# Refining a helical minibinder against a flavodoxin-like protein

The target, a flavodoxin-like domain-containing protein from Actinomycetota: MKVLVATGSKYGSTRELGAVIGEVLREDGFEVDVEDACDVLSVTYYDAVVIGSAVYGGLWRRDAAELIRDHLIELRHREVYMFSAGMETVVRPGQRLDEADALATDVGARTHQRFPGALDYDRLNVGEKAIIRALNPPKGDFRDFAAVRKWAGDVSAQLRAVASV

The starting binder, 77 residues long: SSPQSELYRLLGDAYFRDIAAMTDDPRQLEIARALREGYEAVAESGLDDDRKHDIAEGLGMVLDVLILQIVREAAAR

Computed backbone of the complex, before any changes:
């Protein structure tokens, strides 16, 4: 069974989560490609796809969203798992209306898991940086790699169950 | 308006309501109102979809930081 792990990540923090997921799946014996979402030309080679993105104010990265929208028909015939990495999951428990929930519904994703993310203040424009500096935010990296590994193990178990039929 | 622009309006409105339920601080509410207005302005702009999305992502990052500040202040009490 061949698996794609694709991530939308501007600054690399979510790409690192994708790399960990790929590592767990490879250790469990899957053939895994780990790619940036913008580099994925086709999904038809894969039996399963894990698609993740950073989330900012309820928005996924455009390249990850476009990967789903541009390959929607093909993805609906595969096992699709989604994850989001954002600050909202750190500070507000529960689900919010966001772009990824709509995409998950459209593509028929098995799950859409939410993880704490990281903030990269250096990438904001001058006005945004001034507002953030006035807010005096705490440290911006809240990622939980142990939780990500655990979820990847759950994905592996589900894929093994599908493959044994 | 496009489905993407409608999403920006919905996000701005939803987050403003959430912040208004979380804090009485007039400075935080003023920032939340400005962010909501930013989402509306992006949605109504003549910019291409890529530029709209980039600006909306930046607004979303500031919004996430504001919520983090509010939650951390409440926890410190």

The site centers on the target's stretch from Tyr56 to Arg62, flanked by a patch around Val91 and Arg92 and a hydrophobic surface running from Ile131 to Pro138. The binder meets it mainly through helices 1 and 3. All structures and effects on binding here are computed, and none has been measured.

Each variant is built on the working design, the best so far, and compared with it.

## 1. L11V, Y15E, Y39Q and A56W

This variant is predicted to associate less readily than the starting design. In helix 1, Val11 keeps leucine's contacts, but Glu15 loses tyrosine's contacts with target Glu88 and Arg96. Gln39 makes no steady contact. Trp56 reaches target Gly57, while binder Gly60 and Asp64 lose their hydrogen bonds to that residue, possibly a poor trade.

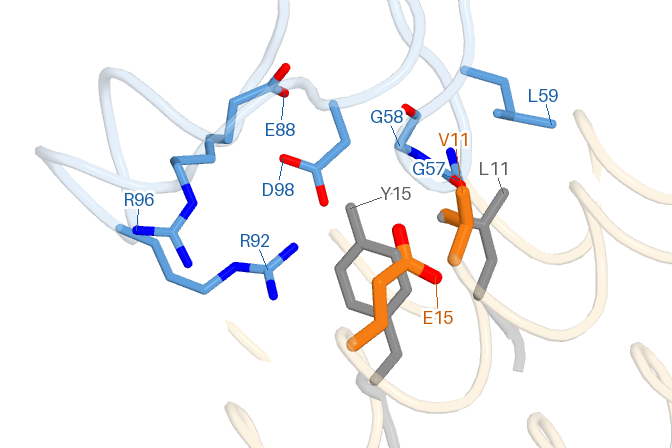
Y15E and L11V near target Gly57, Gly58 and Leu59, with old side chains gray, new ones orange and target residues blue. In every panel, a dashed line is a polar contact in that particular model; the text counts only contacts that most of the models share.

## 2. A56W and E57S

With these helix 3 changes, predicted affinity falls. Trp56 only grazes target Leu59, as alanine did. Ser57 still touches target Tyr56 but cannot replace glutamate's salt bridge to target Arg61, a plausible source of the loss.

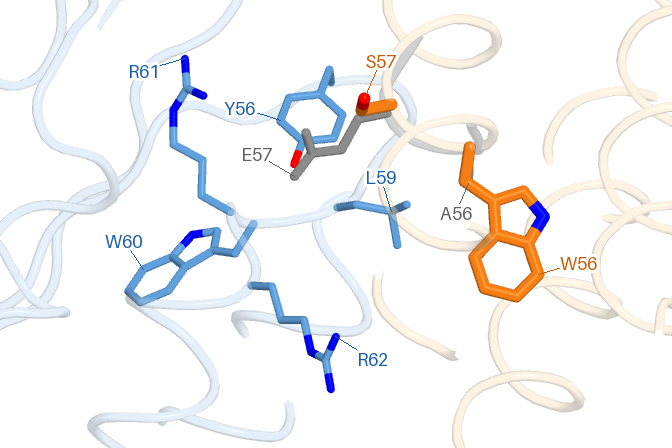
E57S and A56W near target Tyr56, Leu59 and Arg61.

## 3. Y15N and M61I

In the model, this pair favors complex formation. The smaller Asn15 hydrogen-bonds to the target's Gly57 backbone, Arg92 and Gln95. Ile61 stays against target Tyr56 and exchanges Leu124 for Lys10 and Tyr11, while binder Glu57 gains a salt bridge to that lysine. Either change could be responsible, and both enter the working design.

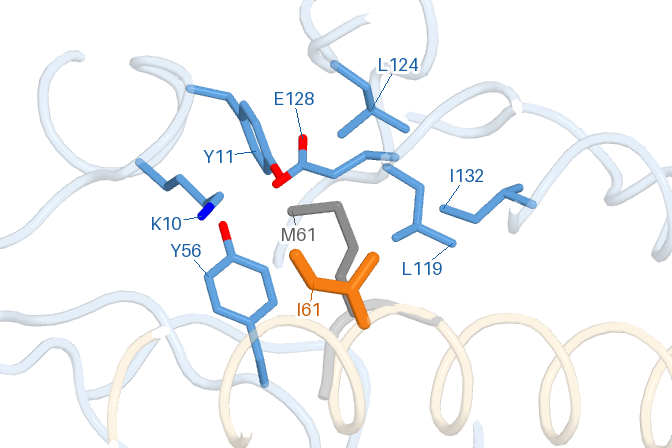
M61I among target Lys10, Tyr11, Tyr56 and Leu124.

## 4. E57Y and I61V

This variant is expected to associate about as readily as the working design, which is retained. Tyr57 gives up both salt bridges but lies along target Tyr56, Leu59, Trp60 and Arg61. Val61 shifts from target Lys10 and Tyr11 toward Tyr121 and Leu124. The new packing may offset the lost charge pairs.

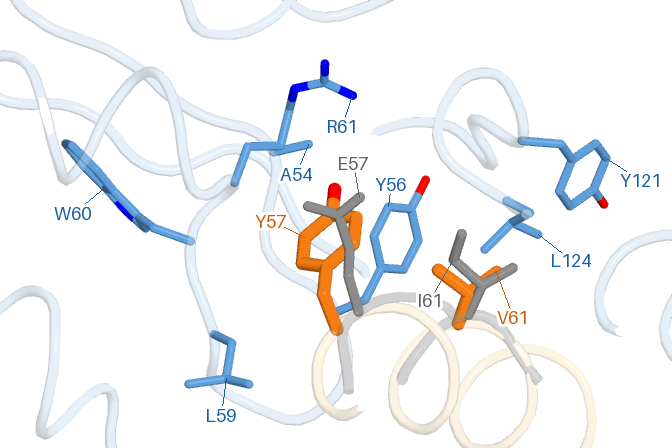
E57Y and I61V near target Tyr56, Trp60, Arg61 and Tyr121.

## 5. Q4M and R72E

Predicted affinity rises, and both changes are carried forward. Met4, early in helix 1, just brushes target Arg69, where glutamine had no steady contact. Glu72, late in helix 3, rests on target Pro138 as arginine did. Binder Asp50 adds a backbone hydrogen bond with target Arg62, but these small differences do not clearly explain the gain.

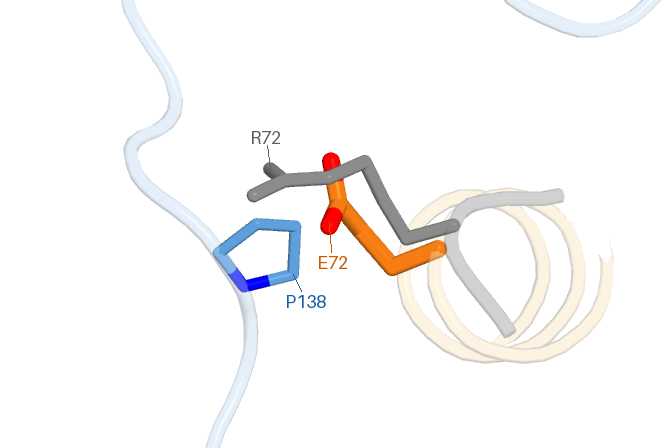
R72E beside target Pro138.

## 6. D18F and A56V

The model suggests that this pair disfavors complex formation. Phe18 in helix 1 replaces a salt bridge to target Arg92 with packing against Arg92 and Gln95. Val56 makes firmer contact with target Leu59, but binder Ile67 and Leu68 lose contacts with target Arg92 and Val91, respectively. An acid may suit this arginine better than a ring does.

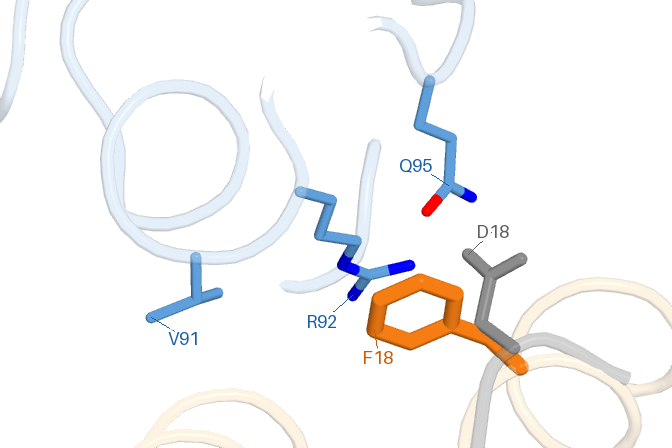
D18F near target Val91, Arg92 and Gln95.

## 7. E57R and G60A

This variant is predicted to associate far less readily. No reliable bound arrangement emerges, so any explanation is tentative. Arg57 puts a positive charge where glutamate paired with target Lys10 and Arg61, and Ala60 adds a methyl group where helix 3 passes target Tyr56 and Gly57.

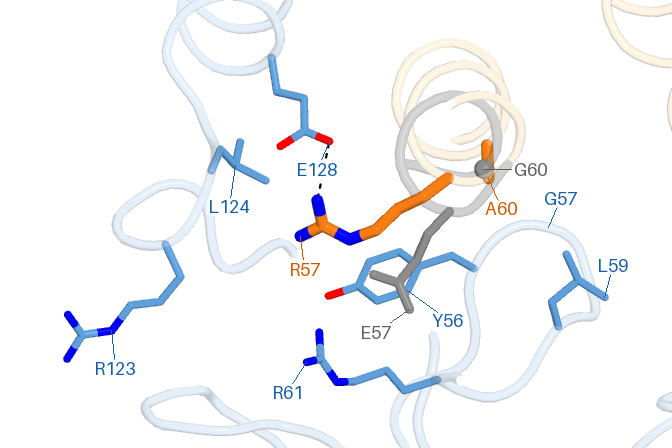
E57R and G60A near target Tyr56, Gly57 and Arg61.

## 8. N15Y and E72R

With these two starting residues restored, computed affinity falls sharply. Tyr15 bonds to the target's Gly58 backbone, giving up asparagine's hydrogen bonds to Gly57, Arg92 and Gln95. Arg72 still touches target Pro138. The contacts point toward position 15, although the charge reversal at 72 may also matter.

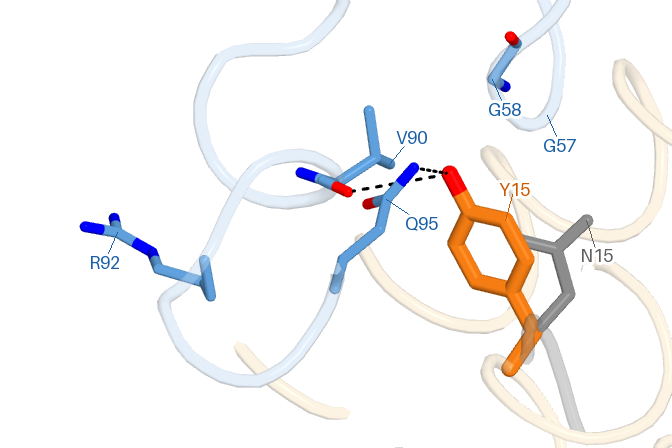
N15Y near target Gly57, Gly58, Arg92 and Gln95.

## 9. I31L, L63V, V65I and I67M

Together, these changes are predicted to favor complex formation, and all four join the working design. Leu31 in helix 2 settles against target Leu135, which isoleucine only skimmed. Val63 remains marginal. Ile65 keeps the contacts with target Ile132, Leu135 and Pro137, and Met67 keeps those with Val91 and Arg92.

Binder Gly60 regains its backbone hydrogen bond with target Gly57, though two polar links to target Arg62 disappear. A closer hydrophobic fit is plausible, but no single change can take the credit.

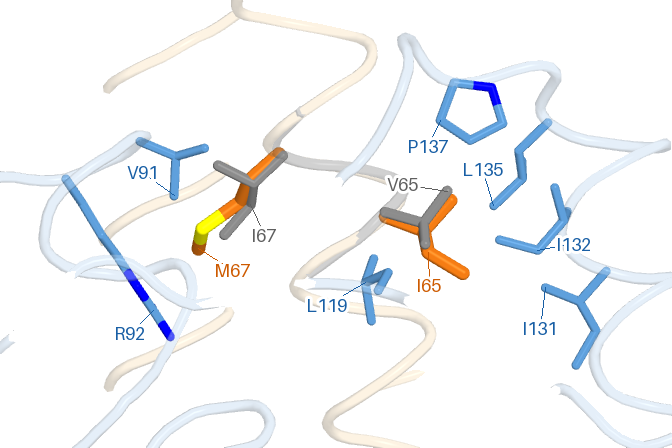
V65I and I67M near target Val91, Arg92, Ile132, Leu135 and Pro137.

## 10. M4N, M22P, A56G and E57G

This variant is expected to associate much less readily, and the model cannot place it with confidence. Met4, Met22 and Ala56 had only glancing contacts, but Gly57 removes the side chain that paired with target Lys10 and Arg61. A proline in helix 1 and adjacent glycines in helix 3 may also destabilize the binder.

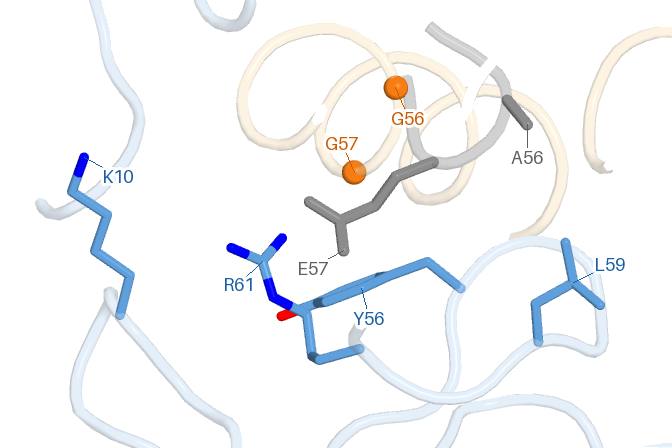
E57G and A56G near target Lys10, Leu59 and Arg61.

## 11. M22L and G60Y

Predicted affinity drops steeply. Leu22 loses methionine's faint contact with target Val91. Tyr60 touches target Tyr56 and Gly57 and hydrogen-bonds to Arg92, but glycine's backbone bond is gone. The binder shifts, and helix 1 loses contacts with target Gly58, Leu59 and Glu99, suggesting that the ring does not fit the original arrangement.

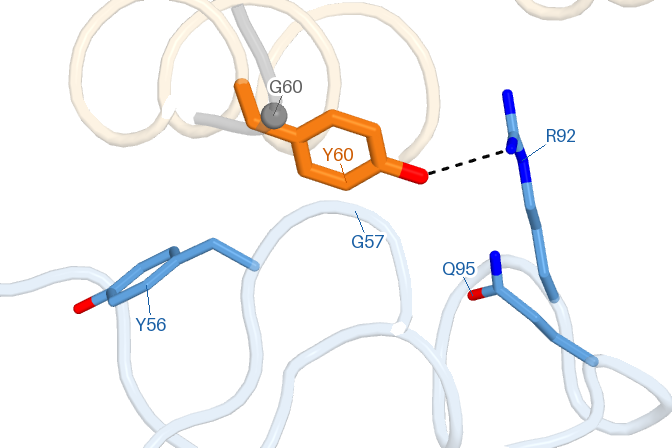
G60Y near target Tyr56, Gly57 and Arg92.

## 12. D50F, E57W, Q69S and V71P

In the model, these helix 3 changes disfavor complex formation. Phe50 forfeits the salt bridge to target Arg62. Trp57 spreads across target Tyr56 and its neighbors but loses both salt bridges. Ser69 drops the hydrogen bond to the target's Leu135 backbone, and Pro71 leaves target Val91 and may distort the helix. Any of these could contribute.

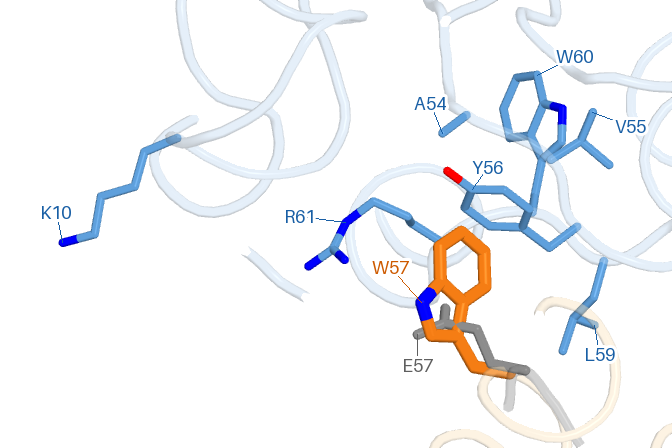
E57W near target Lys10, Tyr56, Trp60 and Arg61.

## 13. M4P and E57M

This variant is predicted to associate less readily. Pro4 loses only a glancing contact with target Arg69. Met57 lies against target Tyr56, Leu59 and Arg61 without salt bridges, and binder Ile61 parts from target Lys10 and Tyr11. Methionine's packing may be too little compensation for the missing charge.

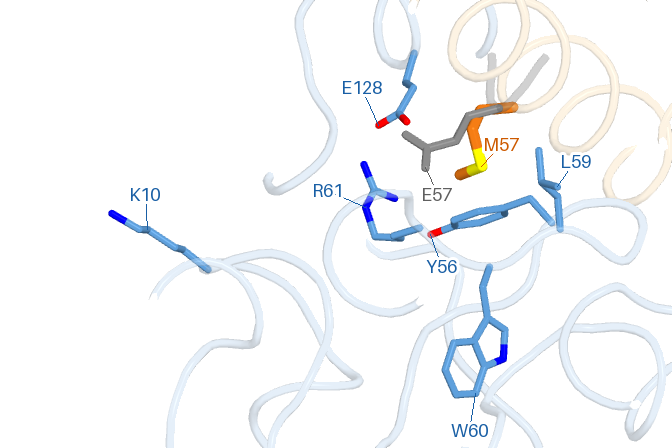
E57M near target Lys10, Tyr56, Leu59 and Arg61.

## 14. V62A and I65H

Computed affinity holds roughly steady, and the working design stays. Ala62 retains only a light touch on target Ile131. His65 leaves target Leu135 but keeps Ile132 and Pro137, reaches Leu119 and Tyr121, and hydrogen-bonds to the Pro138 backbone. The gains and losses may cancel.

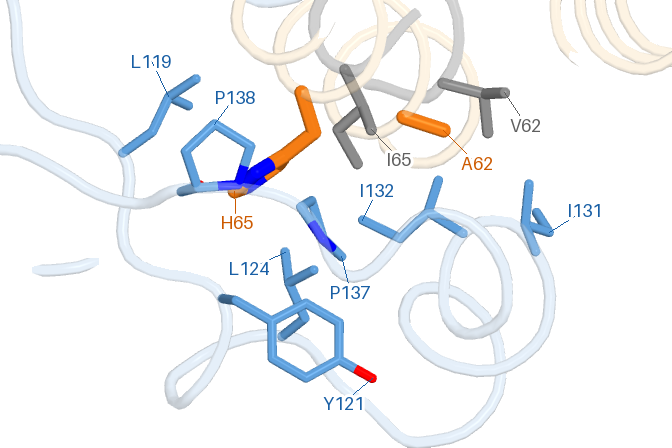
I65H and V62A near target Tyr121, Ile131, Ile132 and Pro138.

## 15. N15H and V62T

This pair seems to leave predicted complex formation unaffected and is not adopted. His15 keeps the hydrogen bond to the target's Gly57 backbone but loses the one to Arg92, hinting that the first matters more. Thr62, similar in shape to valine, keeps the contact with target Ile131.

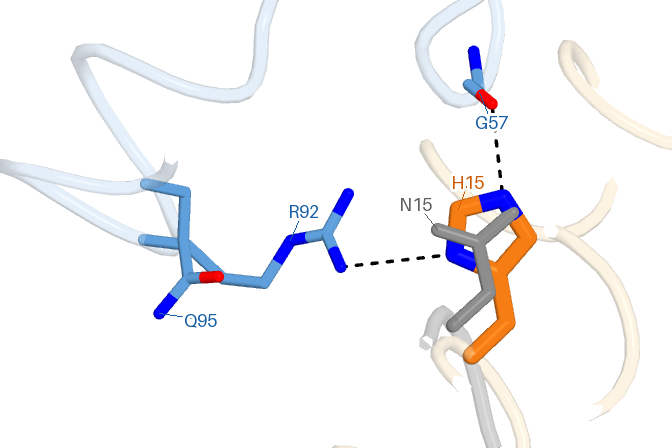
N15H near target Gly57, Arg92 and Gln95.

## 16. L7K and G60S

This variant is expected to associate far less readily. Lys7 in helix 1 turns a packing contact with target Glu99 into a salt bridge, while binder Tyr8 loses target Leu59. Ser60 touches target Tyr56 but lacks the backbone bond to Gly57. Even a small side chain may obstruct this close approach.

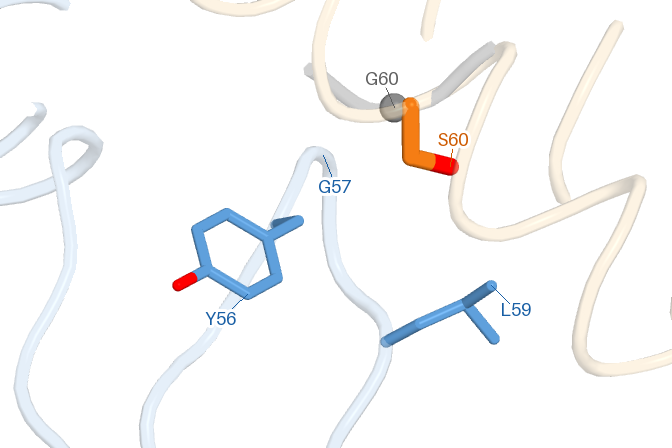
G60S near target Tyr56, Gly57 and Leu59.

## 17. A56F and G60F

Predicted affinity falls sharply. Phe56 finds no steady partner, and Phe60 lies on target Tyr56 and Gly57 without glycine's backbone bond. The binder shifts, forming salt bridges to target Arg123 but losing the hydrogen bond from its Asn15 to target Gly57. As with tyrosine, bulk at position 60 probably displaces it.

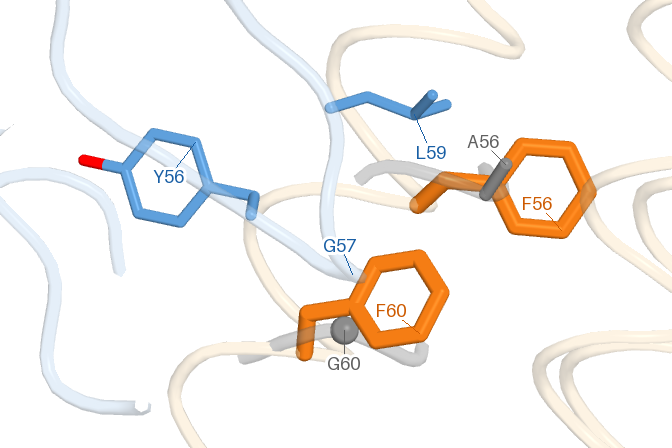
G60F and A56F near target Tyr56, Gly57 and Leu59.

## 18. E57R and E72L

The model suggests that this pair strongly disfavors complex formation. Leu72 keeps the contact with target Pro138. Arg57 finds a salt bridge to target Glu128 but sits near the like-charged Arg61 and forfeits both of glutamate's bridges. Binder Ile61 also loses target Lys10 and Tyr11. Repulsion is a plausible cause, though the change at 72 may contribute.

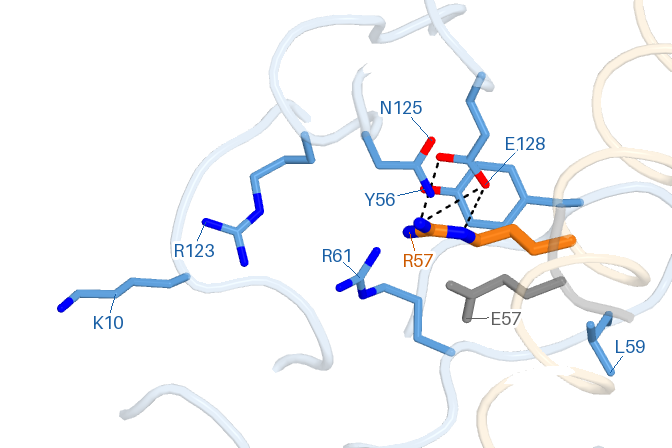
E57R near target Lys10, Arg61 and Glu128.

## The resulting design

Variant 9 is the best overall, carrying Q4M, Y15N, I31L, M61I, L63V, V65I, I67M and R72E. It is predicted to bind far better than the starting design, with a confidently modelled interface.

Its sequence: SSPMSELYRLLGDANFRDIAAMTDDPRQLELARALREGYEAVAESGLDDDRKHDIAEGLGIVVDILMLQIVEEAAAR

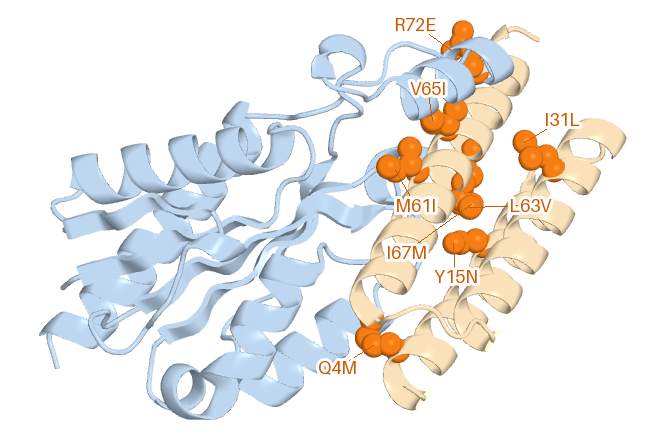
The final complex, with the target pale blue, the binder pale orange and side chains that differ from the start as orange spheres.

## What this target wants

Because changes always come in groups, these preferences are inferences. The predictions favor a close approach to the target's Gly57 backbone, with glycine at binder position 60, Asp64 as a hydrogen-bond partner, and asparagine or histidine at 15. They also favor binder acids facing the target's basic residues: Glu57 for Lys10 and Arg61, Asp18 for Arg92, and Asp50 for Arg62. Tyrosine at 57 is tolerated alongside Val61.

Around this core, the favored design uses hydrophobic side chains. Binder Leu11 covers target Leu59, and Ile61 meets target Tyr11 and Tyr56. Binder Leu31, Val62 and Ile65 cover the target's Ile131 to Pro137 surface, while binder Met67, Leu68 and Val71 gather around target Val91. Positions 62 and 65 allow some variation.

The predictions argue against any side chain at binder position 60, arginine at 57, and probably prolines or added glycines within the helices. Enlarging Ala56 never features in an improved variant, and a new contact seems to be worth little when it displaces established ones.